Designing a minibinder for an RNA polymerase sigma factor

The target is an RNA polymerase sigma factor from Gammaproteobacteria, possibly a single domain of it. The binder is a 63-residue miniprotein. All structures and binding effects described here are computed, and none is measured.

Target sequence: MDLKGLFLKHADTLRGYLARKVRDPQLAADLVQESFLRLAQKPVGERIDNSQGYLYRTASNLLIDHIRQEARRKTDSVPHEALAEIEDEMAGLEA

Starting design: RRPRSRSTSERRRLLWSLFDALVRMVREIDRRNADGDGGDDDSNRDFVDLLKAFRVVYQALRA

Modelled complex:
């Protein structure tokens, strides 16, 4: 598994997308780095056959967690359609 | 005396530039390992160490 190759291939795409979603370019960079750190922490015996897919799923989950956290701070709810849309958009970026 | 009036916009530009520096450093690790045929474990370890260092800097600058 070549983590640095995945970073060079996908990091700017993920950063740009996340920056648009969170309206905070610095937070977007942090989410990208956390996504790769989580990929790097996978146990050897639990390696995923599709590391790229795991990367984008992890980034999606981190974004969704942030959105839920912001909604709790504002006493808002997050529509399930908005969360599903994020997952679809991430799948499109991966392709 | 230099003013302490660095705006939020200046900080955001610096943090954005820091990500570009991270990309350059990762590219250098990739270039070195491609020539040396180093083990994936060694290059992955260097990459992870670099990410951890940049994450600490990002967290300090966001505070």

The starting design lays two helices against the target. On the binder's first helix, F19, L22, V23 and V26 gather around target F7, while D20 and D30 form salt bridges with target R15 and K4. On the second, F47 sits among target L3, K4, F7 and F36, and L51 meets target F36 and L37. Farther along, binder R55, Y58 and R62 face a more polar stretch, from target D24 to E34.

Each candidate is made from the best design so far and compared with it. Replacements are always in the binder, and target residues are labelled as such.

1. V26M lengthens a first-helix valine that rests against target K4, F7 and L8. Computed binding goes down, so the starting design stays. Methionine keeps only the contact with target F7, suggesting that compact, branched valine fits this spot better than a long, flexible chain.

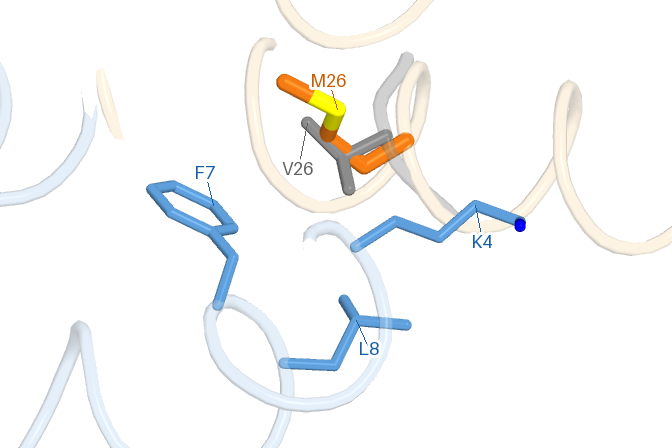
V26M beside target K4, F7 and L8, with the old side chain gray, the new one orange and target residues blue. The close-ups each come from a single predicted structure, whose polar contacts are dashed; the text goes by what most predictions agree on, which may be fewer bonds.

2. R62A trims an arginine at the end of the second helix, where it forms a salt bridge with target D24 and touches target L27. The replacement is predicted to be tolerated, with no gain, and is not kept. Alanine makes no lasting contact. A salt bridge at the edge of an interface may be worth little, since water competes for both charges.

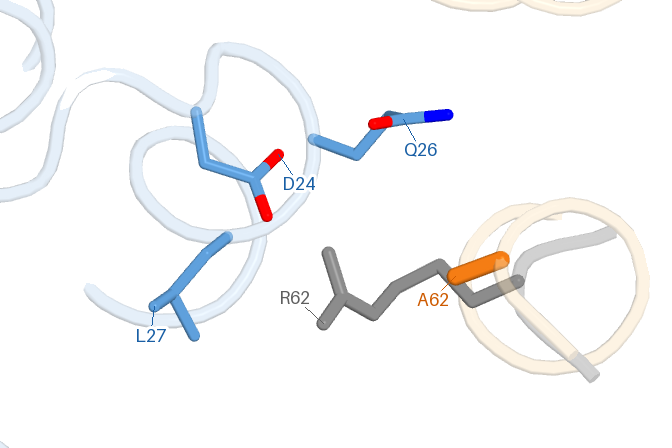
R62A with target D24, Q26 and L27.

3. R12H, I29V, F47W and F54Y come together. R12 has a backbone hydrogen bond to target Q26, I29 and F54 graze target K4 and Q33 respectively, and F47 lies among target L3, K4, F7 and F36. This candidate is far less likely to bind, by the model, and is dropped. It has no reliable placement on the target. Tryptophan may be too bulky for the site at 47, though the other replacements could contribute.

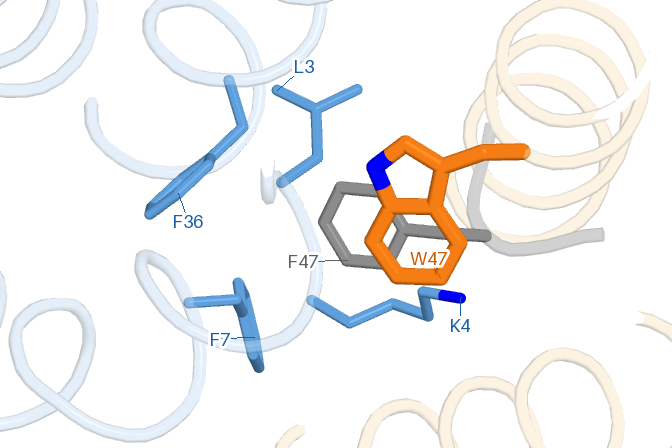
F47W with target L3, K4, F7 and F36.

4. W16E puts an acid in place of a first-helix tryptophan lying against target R15 and P25. Computed binding goes up, making this the best design so far. E16 has no persistent contact, and binder D20 loses its salt bridge, while binder L51 and F54 gain contact with target Q33 and binder K52 with target L37. The contacts do not clearly explain the gain; removing the large ring may let the helices settle differently.

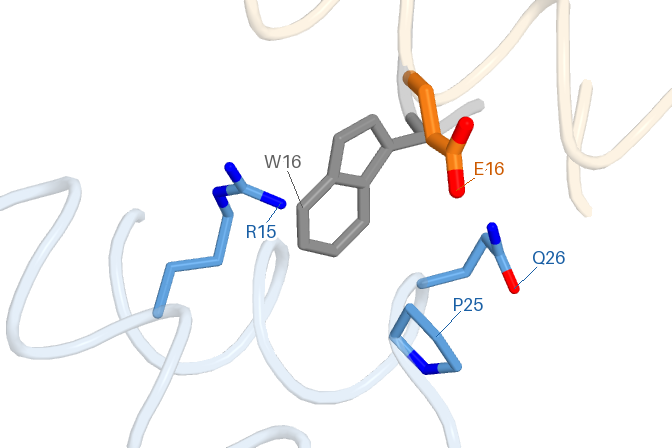
W16E with target R15, P25 and Q26.

5. This candidate combines V23L, D40V, N44D and Y58S. V23 touches target F7, and D40 lies near the like charge of target D2. N44 hydrogen-bonds to the backbone of target M1 and L3, while Y58 does so at target Q26 and also touches target A29. The set is predicted to be damaging and is discarded. L23 still meets target F7 and V40 loses contact. D44 gives up its hydrogen bonds and brings a negative charge near target D2, while S58 bonds to target Q26 but loses the ring's packing. Either of those two changes could explain the decline.

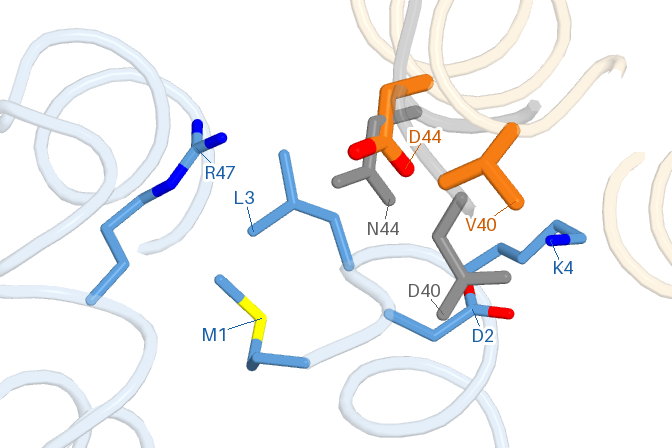
N44D and D40V with target M1, D2, L3, K4 and R47.

6. Next come L15K, D40E, F47Y and R62T. L15 touches target Q26, D40 adjoins target D2, F47 occupies its site by target F7 and F36, and R62 meets target Q26 and L27. Computed binding goes down sharply, and nothing is kept. The binder's position becomes uncertain. Burying a tyrosine hydroxyl among mostly nonpolar groups is one plausible cost, but it is not isolated here.

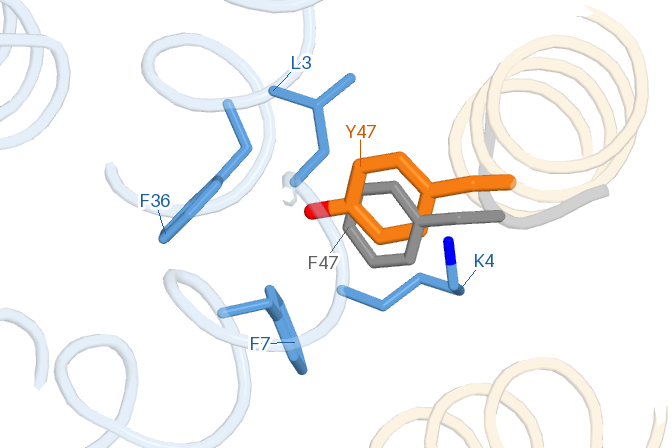
F47Y with target L3, K4, F7 and F36.

7. F19Y, V26L, F47H and L51I alter the hydrophobic face of both helices. F19, V26 and F47 all touch target F7, with F19 also reaching target R15 and A29, and L51 meets target Q33, F36 and L37. By the model, the result is much less likely to bind, so it is set aside. No dependable complex emerges. Changing shape and polarity at once probably disrupts the close fit around target F7.

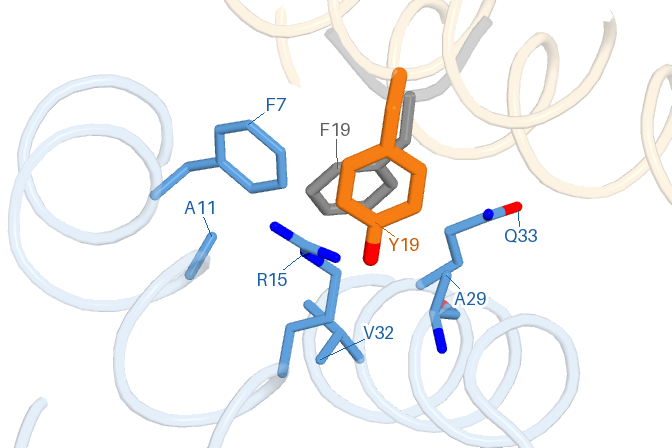
F19Y, laid onto the earlier design's pose, with target F7, A11, R15, A29, V32 and Q33.

8. L15N, N33H and V48A affect the margins. L15 touches target Q26, N33 touches target K4, and V48 brushes target L3, L37 and A40. Together they are predicted to be damaging and are not retained. The new residues keep nearly the same partners, although binder R12, F54 and R55 lose some packing. These contacts offer no clear cause.

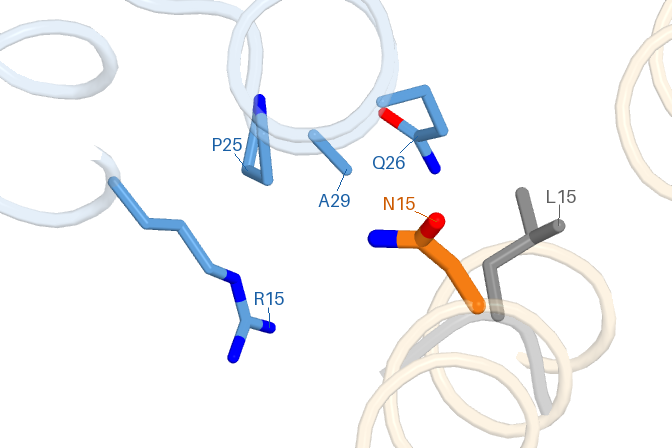
L15N with target R15, P25, Q26 and A29.

9. D30A, S43E and N44W change residues facing the start of the target chain. Binder D30 forms a salt bridge with target K4 and touches target L8, S43 adjoins target K4, and N44 bonds to the backbone of target M1 and L3. Computed binding goes down steeply, and the candidate is dropped. The model cannot place it with confidence. Losing the small hydrogen-bonding amide at 44 may matter, as in candidate 5, and the lost salt bridge may add to the cost.

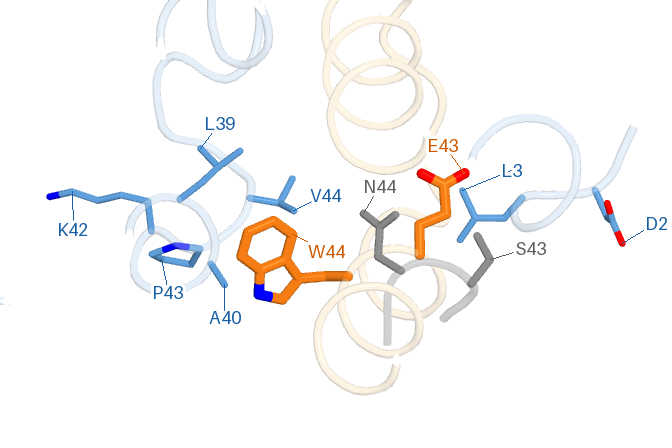
N44W and S43E with target D2, L3, L39, A40, K42, P43 and V44.

10. F19W enlarges the ring touching target F7, R15 and A29, while R55H replaces an arginine that forms salt bridges with target D30 and E34. The pair is predicted to be advantageous and gives a new best design so far. W19 also reaches target A11 and V32 and hydrogen-bonds to target D12. H55 bonds to target D30 and lies against target Q33 and L37. Tryptophan seems to fill the site more fully while finding a partner for its ring NH, though the two replacements cannot be credited separately.

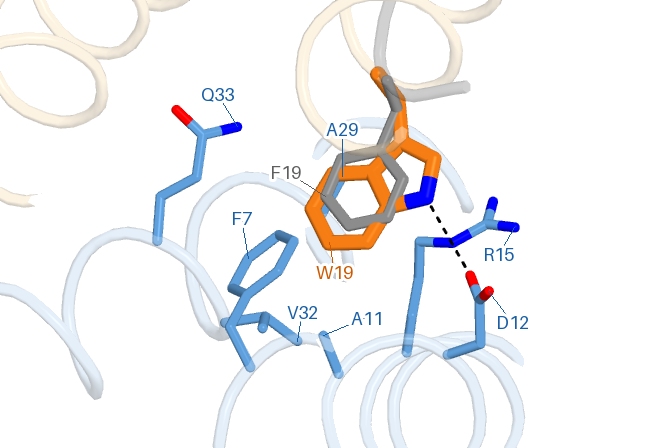
F19W with target F7, A11, D12, R15, A29, V32 and Q33.

11. W19A, L22K and Y58H follow. W19 holds the site just described, L22 touches target F7 and Q33, and Y58 spreads across target Q26, A29, D30 and Q33. The candidate is far less likely to bind, by the model, and is rejected. No trustworthy pose remains. Alanine probably leaves a cavity, and lysine puts a charge beside the ring of target F7.

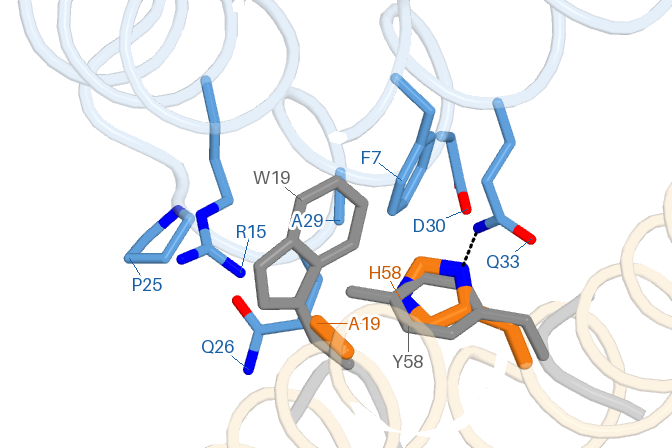
Y58H and W19A with target F7, R15, P25, Q26, A29, D30 and Q33.

12. This candidate carries D30H, D46K and Q59R. Binder D30 pairs with target K4 but lies near the like charge of target D2. D46 has no regular partner, and Q59 only skims target D30. Computed binding goes up, and all three are carried forward. H30 keeps the packing against target K4 and L8, K46 makes no stable contact, and R59 forms a salt bridge with target D30. Binder N33 and S43 now hydrogen-bond to target K4. Less repulsion and a new charge pair probably outweigh the lost salt bridge.

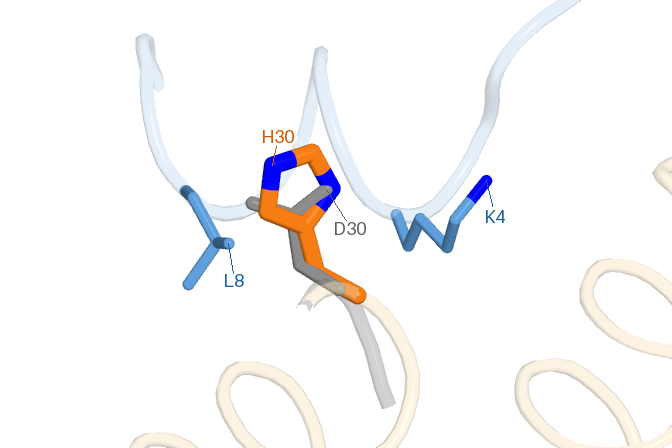
D30H with target K4 and L8.

13. I29A shortens a residue that grazes target K4, and R62A removes an arginine now touching target Q26 and L27 and forming a salt bridge with target D30. Predicted to be damaging, the pair is left behind. A29 in the binder touches target K4, A62 loses contact, and binder N33 loses its hydrogen bond. R62A alone was neutral in candidate 2, so either I29A is responsible or the arginine matters more with its new partners.

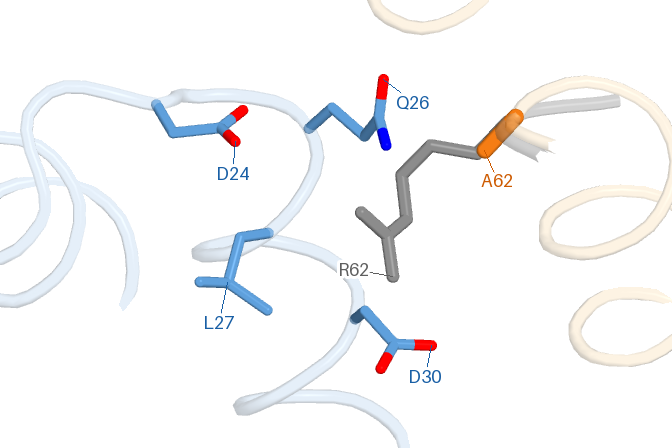
R62A with target D24, Q26, L27 and D30.

14. V23L, G39S, D40V and D49E are tried together. V23 lightly touches target F7 and L8, while loop residue G39 and second-helix D40 and D49 have no consistent contacts. The model finds this candidate more likely to bind, and it becomes the best design so far. L23 rests against target F7, V40 brushes target M1 and D2, and S39 and E49 stay unengaged. Binder E16 gains a salt bridge with target R15 and a hydrogen bond to target Q26. Both these bonds and the fuller packing may help. V23L and D40V also appeared in candidate 5, which casts suspicion on the other replacements there.

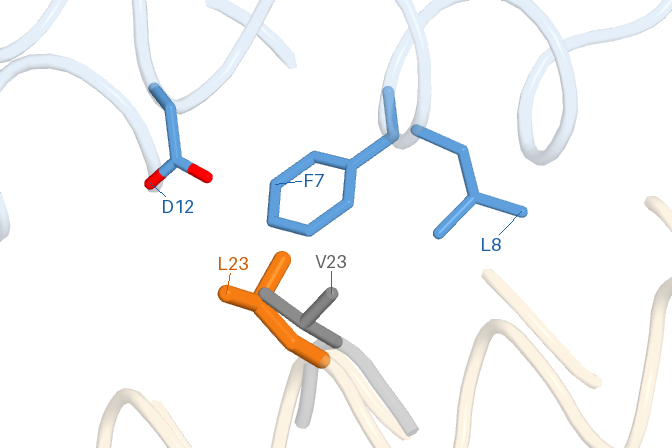
V23L with target F7, L8 and D12.

15. L15F adds a ring beside target Q26, and F47L removes the ring among target L3, K4, F7 and F36. Computed binding goes down a long way, so neither is kept. F15 still touches target Q26, but L47 no longer reaches target F7 or F36. That lost aromatic packing is the likelier cause, although binder E16 also loses its hydrogen bond.

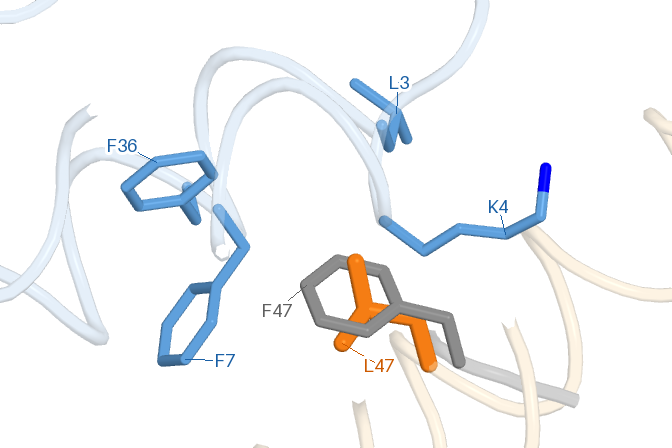
F47L with target L3, K4, F7 and F36.

16. V26E, S43D and Y58H change the valine against target K4, F7 and L8, the serine bonded to target K4, and the tyrosine between target Q26 and Q33. The combination is predicted to be damaging and is discarded. E26 keeps target F7 and L8, D43 loses the hydrogen bond, and H58 no longer reaches target Q33. Neither acid forms a salt bridge with target K4, so E26 probably pays for placing a charge against nonpolar groups with little in return.

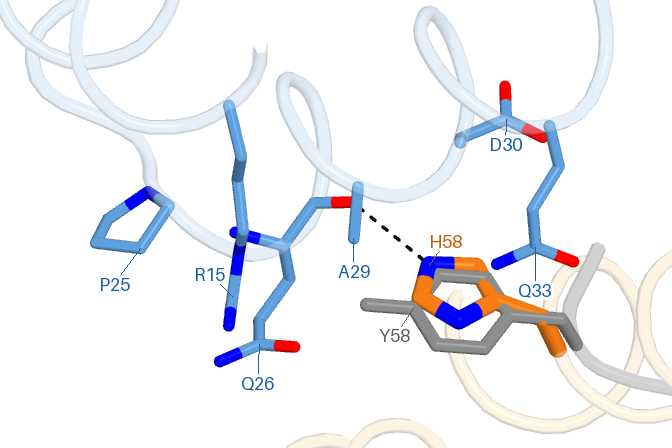
Y58H with target R15, P25, Q26, A29, D30 and Q33.

17. E16V, F47D and R59A replace the glutamate paired with target R15, the ring against target F7 and F36, and the arginine now paired with target D30 and E34. This candidate is much less likely to bind, by the model, and is not kept. Its placement is unresolved. Putting a charge in a hydrophobic site while removing salt bridges is probably costly on both counts.

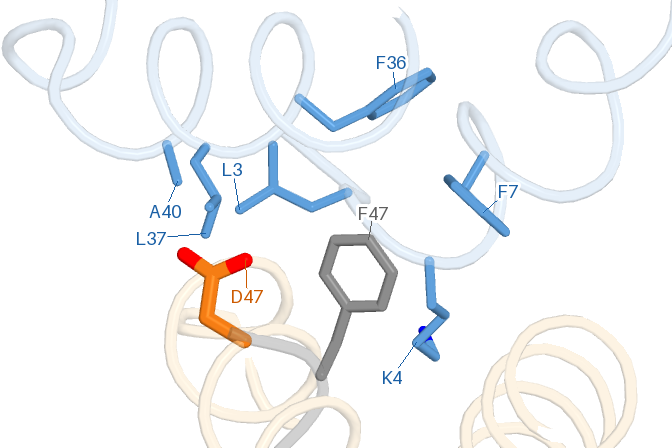
F47D, laid onto the earlier design's pose, with target L3, K4, F7, F36, L37 and A40.

The best design overall is candidate 14, which carries W16E, F19W, V23L, D30H, G39S, D40V, D46K, D49E, R55H and Q59R. Its computed binding is far better than that of the starting design, and its interface is predicted with confidence.

Final design: RRPRSRSTSERRRLLESLWDALLRMVREIHRRNADGDGSVDDSNRKFVELLKAFHVVYRALRA

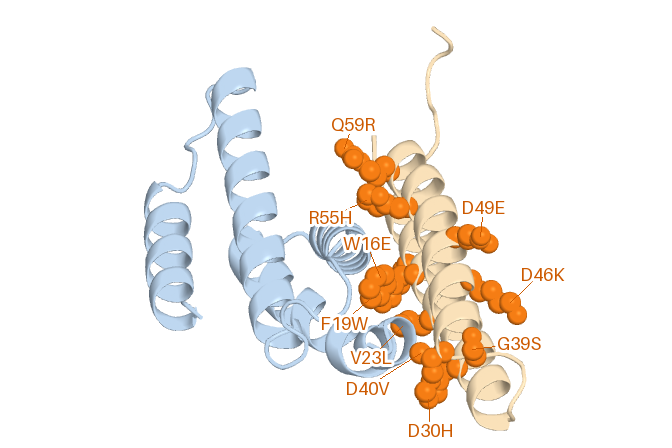
The whole final complex, with the target pale blue, the binder pale orange and side chains that differ from the start shown as orange spheres.

The predictions favor a closely fitted hydrophobic face over target F7, L8, F36 and L37. In the binder, that means phenylalanine at 47, tryptophan at 19, compact valine at 26 and leucines at 22, 23 and 51. Every candidate that replaces F47 does far worse in computed binding, though none changes it alone.

Around that face, the predictions favor matched polar groups. Binder N33 and S43 hydrogen-bond to target K4, N44 to the nearby target backbone, and E16 pairs with target R15. Binder H55, R59 and R62 meet the acidic patch at target D30 and E34, with the ring of Y58 alongside. They disfavor charges in the hydrophobic face, acids near target D2, a bulky tryptophan at 16, longer side chains at 26, and smaller ones at 19, 47 or 58. Most of these preferences are inferred from replacements made in groups, so the overall pattern is firmer than any single choice.